# Substitutions in a nanobody against RadA

RadA is a bacterial DNA repair protein, and the sequence used here may represent a single domain of it. The binding site combines a strand, neighbouring loops and part of a helix. Nobody has measured binding for these designs: every structure and outcome comes from prediction.

The target: MLSSSEDIAISPRIAFSAEVGLSGEIRPVTRIEQRISEAEKMGFEEILISKYNLKGLDKSRYKAIRINAVSKVEEVFQHLFA

The starting nanobody: DVQLVESGGGLVQPGGSLRLSCAASGRTFSTRAYGWFRQAPGKEREFVVAIDSDGDPYDAVSLEGRFTISRDNAKNTVYLQINSLRPEDTAVYYCASQRSSDNPVSINEREWDYWGQGTLVTVSS

Folding the sequences together gives this model.
């Protein structure tokens, strides 16, 4: 494990579920489908995940949460302040 | 405004290959993300693959590397190479553009603001 912040709220409406490497790379996590489901149950409107967790992901399993992929931590910050 | 026109669809046998093209017109091609969605008969439109403005691919469908996206900024064109085609790849393929290349790539179609009319790919034996 590279970080203790794999599942965090980065705003009242936006969750983040990934590992952040030492140089800011965004790494995949296990059980991404469960983590997305939990974020939706908690009322988040959007979740940011690693692009490497996109494989085989079936968005029809989630009602409304928007699933957005990132590869670098800078993209997370740009999204928050855009 | 951005206009997107897909081409390259057609009828192909299983195991074959197709290269889809998406010609984009309008300003700011080089600063937008582009992606491909597909809609099989009776199914919802689903995210396939995207490429951001830096040329980084985002792939939600192929586990075996069968789908390769690329972009040619000089020609304002996005390509989707599909190899080892299977009957389940039969769908209308749509090119789409996302509002800003600075935003995360979304798998949700509602986050994409410009769409082509689609090109049909049929895979049958």
């Amino acid at each position: 494990m590279l970080s203790s912040s794999e599942d965090i709220a980065i705003s009242p409406r936006i969750a983040f579920s990934a590992e952040v490497g030492l140089s800011g790379e965004i790494r995949p996590v296990t059980r991404i489908e469960q983590r997305i489901s939990e974020a939706e149950k908690m009322g988040f409107e959007e979740i940011l995940i690693s692009k490497y967790n996109l494989k085989g992901l079936d968005k029809s399993r989630y009602k409304a949460i928007r699933i957005n992929a990132v590869s670098k931590v800078e993209e997370v910050f740009q999204h928050l302040f855009a | 405004d951005v206009q997107l026109v897909e081409s390259g669809g057609g009828l192909v046998q299983p195991g074959g290959s197709l290269r889809l093209s998406c010609a984009a017109s309008g300003r700011t091609f080089s600063t937008r993300a582009y992606g491909w969605f597909r809609q099989a008969p009776g199914k919802e439109r689903e995210f396939v693959v995207a490429i951001d403005s830096d040329g980084d691919p985002y792939d939600a469908v192929s586990l075996e590397g069968r789908f390769t996206i690329s972009r040619d900024n000089a020609k304002n064109t996005v390509y989707l190479q599909i190899n080892s085609l299977r009957p389940e790849d039969t769908a209308v393929y749509y090119c789409a553009s996302q509002r800003s290349s600075d935003n995360p790539v979304s798998i949700n179609e509602r986050e994409w603001d410009y769409w082509g009319q689609g090109t049909l790919v049929t895979v049958s034996s």

Numbering runs sequentially along each chain, without an antibody scheme. The nanobody's CDR3 loop pairs backbone to backbone with the target's Ile67 and Ala69 and reaches His79 on the helix, while CDR2 lies by the target's Lys51 and Leu54.

Each candidate is built from, and compared with, the best design so far, called the reference. Substituted residues always belong to the binder, and the residues they contact belong to the target.

## Pro104Lys

What happens with lysine in place of CDR3's Pro104, which rests against the target's Leu48, Asn68, Val70 and His79?

The candidate is predicted to bind far more weakly, and has no reliable placement on RadA. This patch is largely nonpolar, so burying a long, charged side chain there is probably costly.

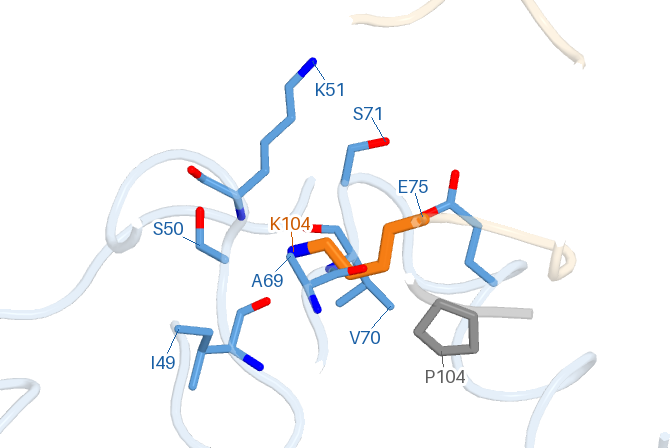
Pro104Lys overlaid on the earlier pose near Ala69, Val70 and Glu75, with the old side chain gray, the new one orange and target residues blue. Dashes in these pictures mark polar contacts in a single prediction; the description keeps to bonds found in a majority of the models.

## Tyr58Met, Asn103Leu, Ser106Gln and Asn108Glu

Tyr58 in CDR2 lies against Lys51, Leu54 and Ala69. In CDR3, Asn103 grazes His79, Ser106 hydrogen-bonds to Asn68, and Asn108 touches Arg66 and bonds to Ile67's backbone. How does replacing all four play out?

Computed binding goes down sharply, leaving the pose uncertain. Losing the aromatic ring could matter, as could swapping an amide for a glutamate that cannot donate hydrogen bonds, but neither is tested alone here.

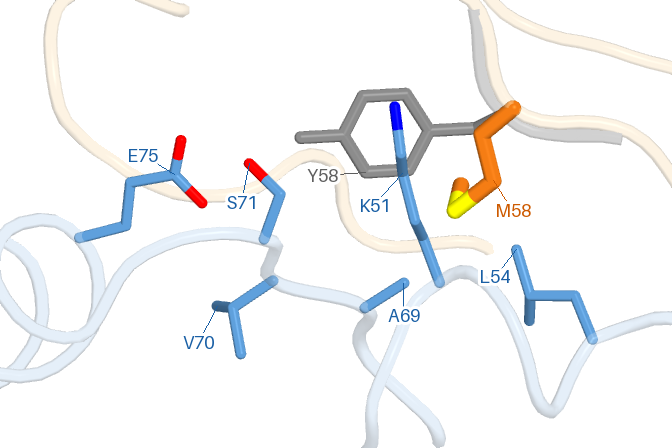
Tyr58Met overlaid on the earlier pose, with the target's Lys51, Leu54 and Ala69.

## Asp56Glu

CDR2's Asp56 only brushes the target's Lys51. What does an extra methylene do?

This design is predicted to bind more tightly and becomes the reference. Glu56 lies against Lys51 and forms a salt bridge with it, although the binder's Ile107 loses contact with Lys59. The longer side chain probably brings the same charge within reach of its partner.

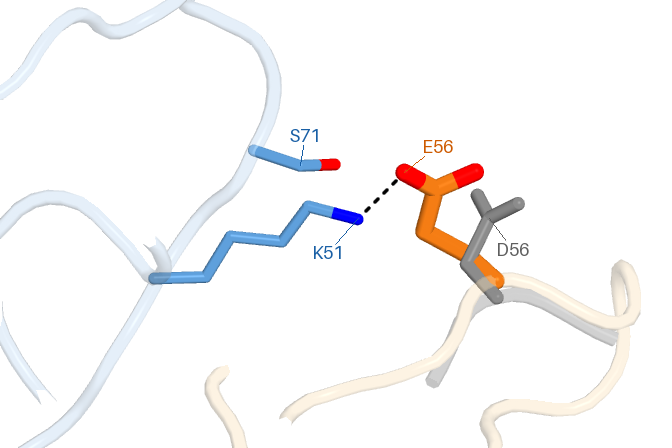
Asp56Glu beside the target's Lys51 and Ser71.

## Asn103Ser, Pro104Val, Ser106Pro and Asn108Gln

Asn103 now touches Glu75, and Pro104 meets Leu48, Asn68 and His79. Ser106 bonds to Asn68, while Asn108 contacts Arg66 and Ile67's backbone. How does CDR3 respond to these substitutions?

The modelled interface improves, and all four are carried forward. Ser103 hydrogen-bonds to the backbone of Glu75 and His79, Val104 covers Asn68, Val70 and His79, and Gln108 reaches the backbone of Tyr62, Ile65 and Ile67. Pro106 makes only glancing contact.

Elsewhere, the binder's Tyr58 gains a hydrogen bond to Glu75, and Asp102 to His79, while Glu111 loses its salt bridge with Arg66. Better anchoring to the target's backbone may explain the gain, though the credit belongs to the set.

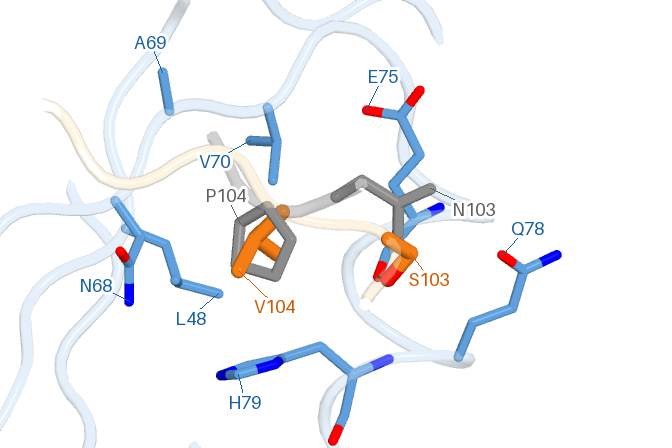
Pro104Val and Asn103Ser among the target's Asn68, Val70, Glu75 and His79.

## Tyr58Phe, Asp102Thr, Pro106Ser and Gln108Asn

Tyr58 bonds to Glu75 and Asp102 to His79, Pro106 skims Ile67 and Asn68, and Gln108 holds the backbone of Tyr62, Ile65 and Ile67. What follows when all are exchanged?

The combination is predicted to be very harmful. Phe58 shifts toward Leu54, Thr102 merely grazes Q78's position on the helix, and Asn108 bonds only to Ile67. The binder's Arg110 also lets go of the backbone of Lys63 and Ile65. Ser106's bond to Asn68 and Glu111's salt bridge return, but apparently cannot make up for the lost anchors.

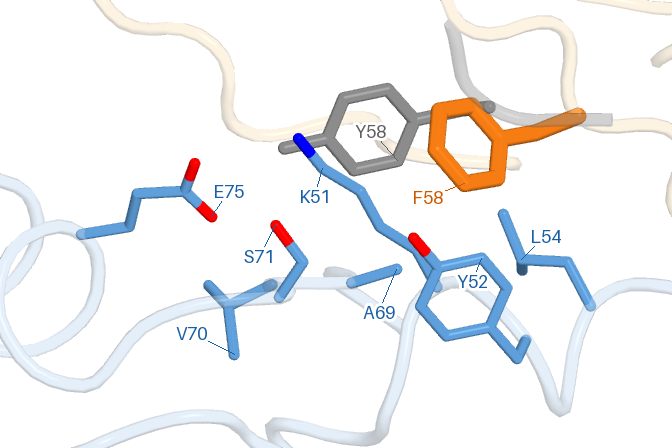
Tyr58Phe with the target's Lys51, Leu54, Ala69 and Glu75.

## Glu56Asp, Tyr58Phe, Val104Leu and Ile107Leu

Glu56 pairs with Lys51, Tyr58 bonds to Glu75, Val104 covers Val70 and its neighbours, and Ile107 sits against Leu54, Lys59 and Ile67. What do chemically similar replacements do?

The candidate is predicted to bind more weakly. Asp56 loses the salt bridge and sits near the like-charged Glu75, and Phe58 cannot hydrogen-bond. Leu107 keeps the old contacts. Leu104 touches more of the target, but neighbouring Ser103 loses its backbone bonds, perhaps displaced by the extra bulk. Shortening position 56 is a likely contributor, since lengthening it helped.

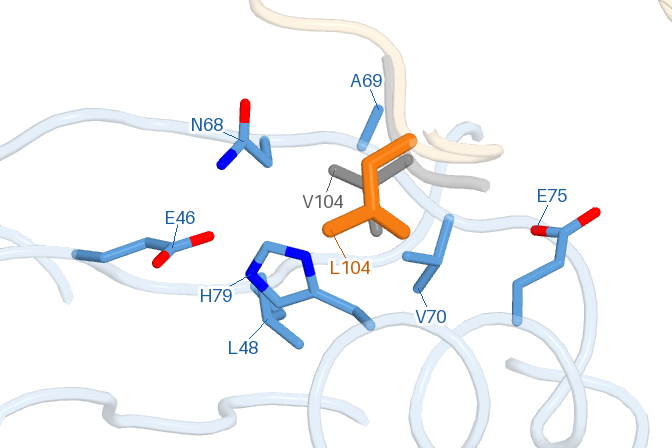
Val104Leu with the target's Leu48, Asn68, Val70 and His79.

## Glu111Phe

CDR3's Glu111 lies against the target's Arg66. How does an aromatic ring fare there?

The modelled interface deteriorates badly, and no dependable pose emerges. Rings can stack with arginine, but this spot seems to favor glutamate, perhaps because opposite charges attract even without a steady salt bridge.

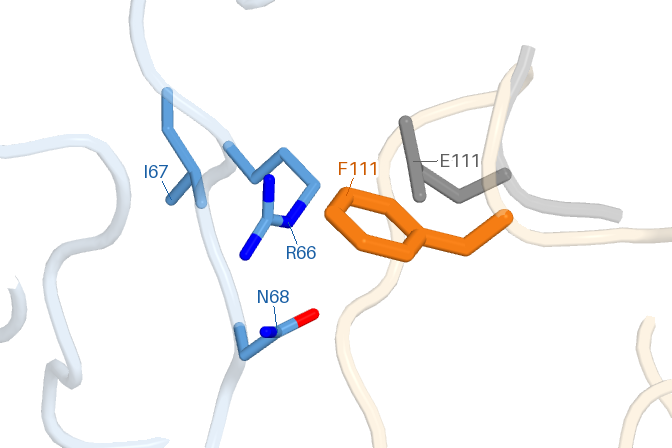
Glu111Phe overlaid on the earlier pose, by the target's Arg66, Ile67 and Asn68.

## Asp102Pro, Ser103Gln, Pro106Leu and Glu111Lys

Asp102 and Ser103 bond to the target's helix, Pro106 lightly touches its strand, and Glu111 meets Arg66. What is the effect of changing them together?

Computed binding drops steeply, and the nanobody's position becomes unclear. Lys111 would put a positive charge beside Arg66, and Pro102 cannot reproduce aspartate's hydrogen bond. Either could contribute.

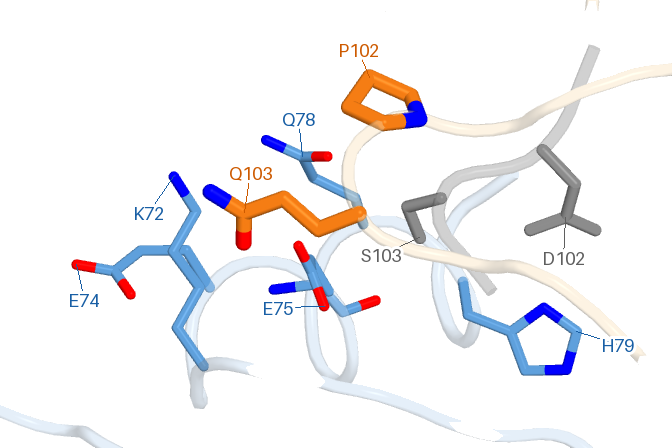
Ser103Gln and Asp102Pro overlaid on the earlier pose, near the target's Glu75, Gln78 and His79.

## Pro57Ser, Asp102Glu, Ile107Met and Arg110Lys

Pro57's backbone bonds to Lys51, Asp102 bonds to His79, and Ile107 nestles against Leu54, Lys59 and Ile67. Arg110 holds the backbone of Tyr62, Lys63 and Ile65. What comes of substitutions that preserve every charge?

They are predicted to be highly harmful, with no trustworthy pose. Shape may matter as much as charge: lysine lacks arginine's broad fan of hydrogen-bond donors, and serine and methionine are more flexible than the residues they replace.

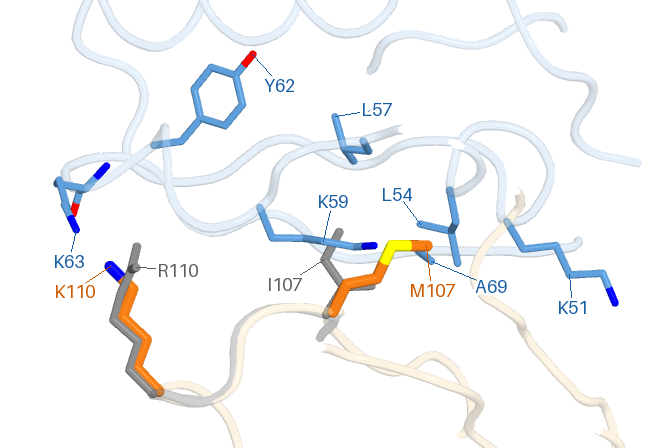
Ile107Met and Arg110Lys overlaid on the earlier pose, with the target's Leu54, Lys59, Tyr62 and Lys63.

## Asp102His, Val104Thr, Val105Met and Pro106Asn

Asp102 bonds to His79, Val104 covers Val70, Val105 pairs with Ala69's backbone, and Pro106 skims the same strand. How does this stretch take new side chains?

Much weaker binding is predicted, and the arrangement of the complex is unresolved. Thr104 brings a hydroxyl to a largely nonpolar patch, and replacing Val105 and Pro106 may loosen the segment that pairs with the target.

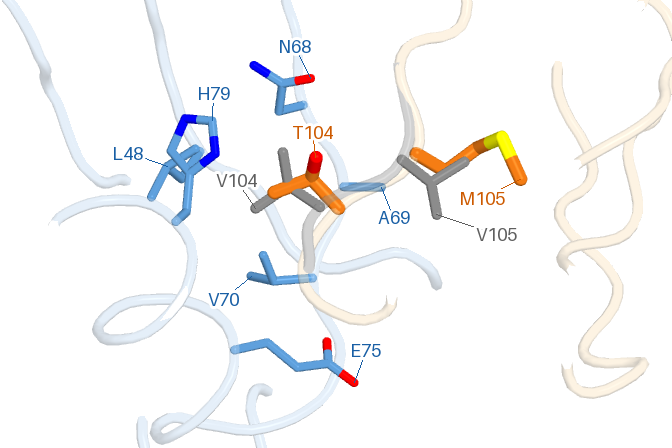
Val104Thr and Val105Met near the target's Asn68, Ala69, Val70 and His79.

## Glu56Asp, Tyr58Leu, Pro106Ile and Arg110Tyr

Glu56 and Tyr58 both contact Lys51, Pro106 brushes the strand, and Arg110 bonds to the loop around Lys63. Where does this combination lead?

Computed binding falls a long way, without a convincing pose. A shorter acid, a missing ring and the loss of arginine's donors plausibly weaken both CDRs at once.

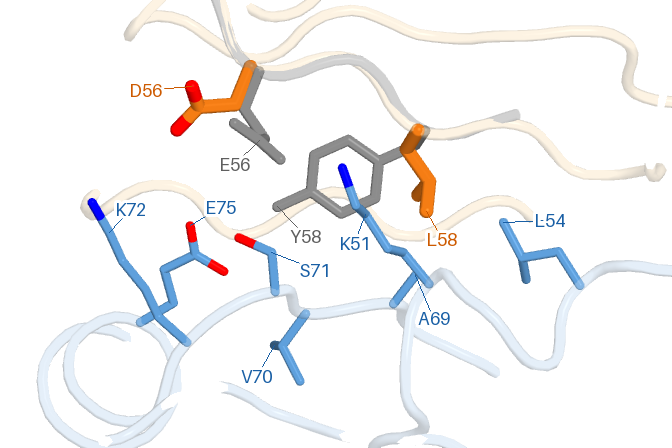
Tyr58Leu and Glu56Asp overlaid on the earlier pose, near the target's Lys51, Ala69 and Glu75.

## Asp52Ser, Tyr58Asn, Pro106Val and Ile107Val

The binder's Asp52 sits near the like-charged Glu75, and Tyr58 lies across Lys51, Ala69 and Val70. Pro106 and Ile107 run along the strand at Ile67. What results from replacing them?

The modelled interface deteriorates greatly. Val107 keeps its contacts and Val106 meets Arg66, but Ser52 and Asn58 make no lasting contact, and the binder's Glu56 and Pro57 both release Lys51. CDR2 seems to come away, possibly for want of the ring, which masks any benefit from removing the repulsion.

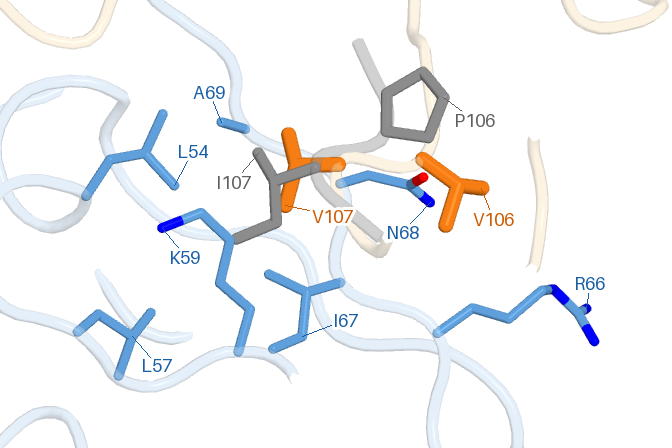
Ile107Val and Pro106Val with the target's Leu54, Lys59, Arg66 and Ile67.

## Pro57Gly, Asp102Asn, Ser103Gly and Arg110Gln

Pro57 bonds to Lys51, Asp102 and Ser103 to the helix, and Arg110 to the loop around Lys63. What do two glycines and two amides bring?

This candidate is predicted to bind much more weakly, and cannot be placed with confidence. Glycines may make both binder loops too flexible, while Gln110 offers less reach and fewer donors than arginine.

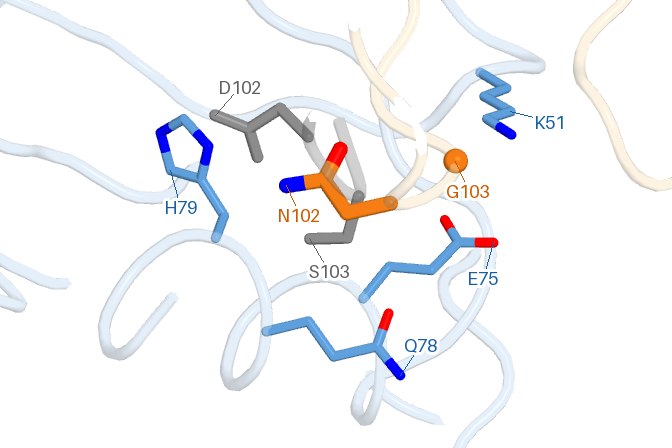
Ser103Gly and Asp102Asn near the target's Glu75, Gln78 and His79.

## Tyr58Phe

Tyr58 rests on Lys51, Ala69 and Val70 and hydrogen-bonds to Glu75. What happens when only its hydroxyl goes?

The substitution is predicted to be harmless, with no clear gain, so the reference keeps tyrosine. Phe58 retains the ring's contacts, suggesting that the hydrogen bond adds little. The earlier losses in candidates containing Phe58 therefore probably involve their other substitutions.

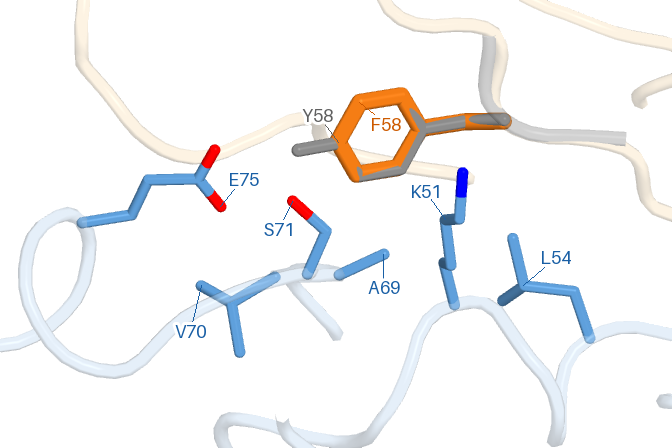
Tyr58Phe with the target's Lys51, Ala69, Val70 and Glu75.

## Ser103Asn

Ser103 bonds to the backbone of Glu75 and His79 and touches Gln78. How does the original asparagine compare?

Computed binding goes down. Asn103 only leans on Glu75, without the backbone bonds. This isolates one of the earlier CDR3 substitutions and suggests that a small hydroxyl fits the helix better than a larger amide.

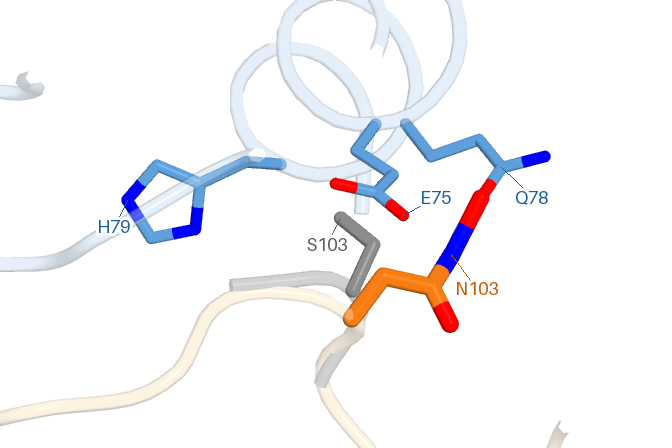
Ser103Asn beside the target's Glu75, Gln78 and His79.

## Tyr58Lys

Tyr58 contacts both the positive Lys51 and the negative Glu75, along with Ala69 and Val70. How does lysine do in that setting?

The swap is predicted to be severely harmful, and the pose is left in doubt. Lysine might pair with Glu75, but it probably covers the nonpolar surface poorly and repels the target's Lys51.

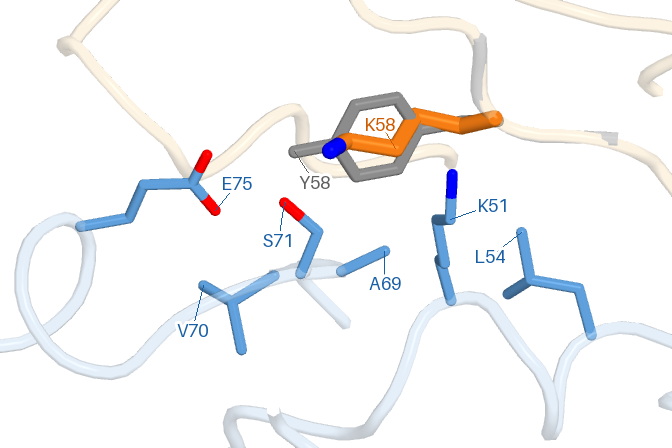
Tyr58Lys overlaid on the earlier pose, among the target's Lys51, Ala69, Val70 and Glu75.

## Thr31Arg, Tyr34Met, Ser53Lys and Tyr58Phe

Thr31 and Tyr34 in CDR1 and Ser53 in CDR2 make no stable contact with RadA, while Tyr58 lies on Lys51, Ala69 and Val70 and bonds to Glu75. What does changing this group do?

The result is predicted to bind more tightly and becomes the reference. Phe58 keeps the ring contacts, Lys53 just grazes Gln78, and Arg31 and Met34 stay clear of the target. Since Tyr58Phe alone was neutral, the gain probably involves the others, but the contacts do not explain it.

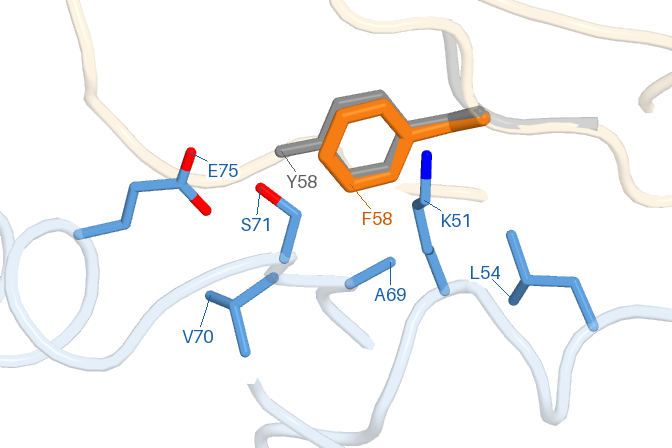
Tyr58Phe near the target's Lys51, Ala69, Val70 and Glu75.

## Gln98Leu

CDR3's Gln98 has no persistent contact with the target. What difference does leucine make?

Computed binding is essentially unchanged, and the reference keeps glutamine. Leu98 also stays off the target, which probably explains the lack of effect.

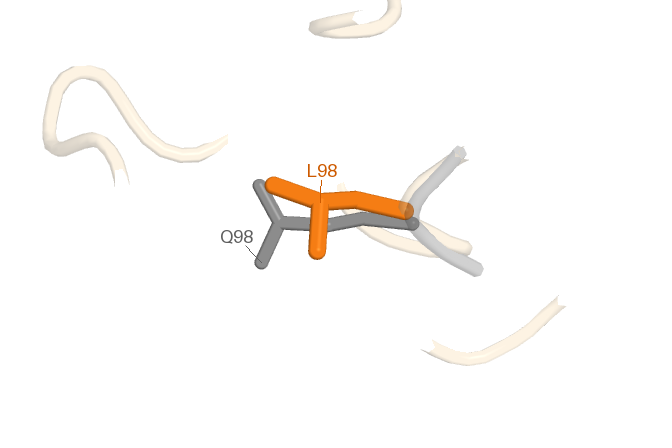
Gln98Leu, with no target residue close enough to draw.

## What RadA wants from a binder

The best design carries Thr31Arg, Tyr34Met, Ser53Lys, Asp56Glu, Tyr58Phe, Asn103Ser, Pro104Val, Ser106Pro and Asn108Gln. It is predicted to bind far more tightly than the start, with a confidently modelled interface.

Its sequence: DVQLVESGGGLVQPGGSLRLSCAASGRTFSRRAMGWFRQAPGKEREFVVAIDKDGEPFDAVSLEGRFTISRDNAKNTVYLQINSLRPEDTAVYYCASQRSSDSVVPIQEREWDYWGQGTLVTVSS

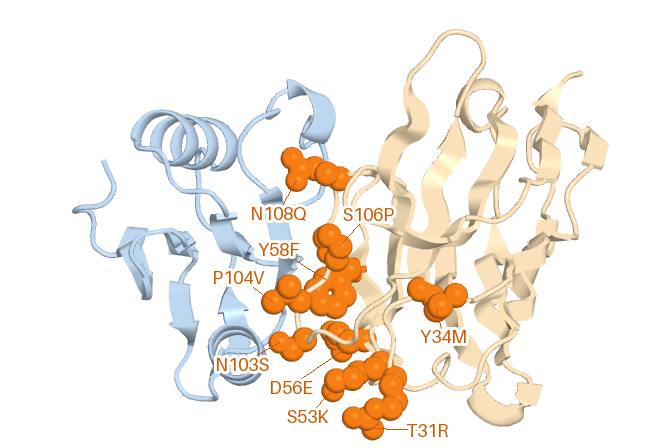
The final complex, with the target pale blue, the binder pale orange and side chains that differ from the start as orange spheres.

The predictions favor a CDR3 that grips the target's backbone. Binder Val105 and Ile107 pair with the strand at Ala69 and Ile67, and the long donors Gln108 and Arg110 reach the adjoining loop. Small, polar Ser103 and Asp102 hold the helix, compact nonpolar Val104 covers Val70, and acidic Glu111 faces Arg66. In CDR2, the favored choices are an acid at 56 long enough to reach the target's Lys51 and an aromatic ring at 58, with or without a hydroxyl.

The single substitutions to avoid, by prediction, are lysine at binder positions 58 or 104, phenylalanine at 111, asparagine at 103 and aspartate at 56. Positions 102 and 105 to 110 change only in groups, so their individual needs are less certain, but the predictions favor preserving their hydrogen bonds to the target.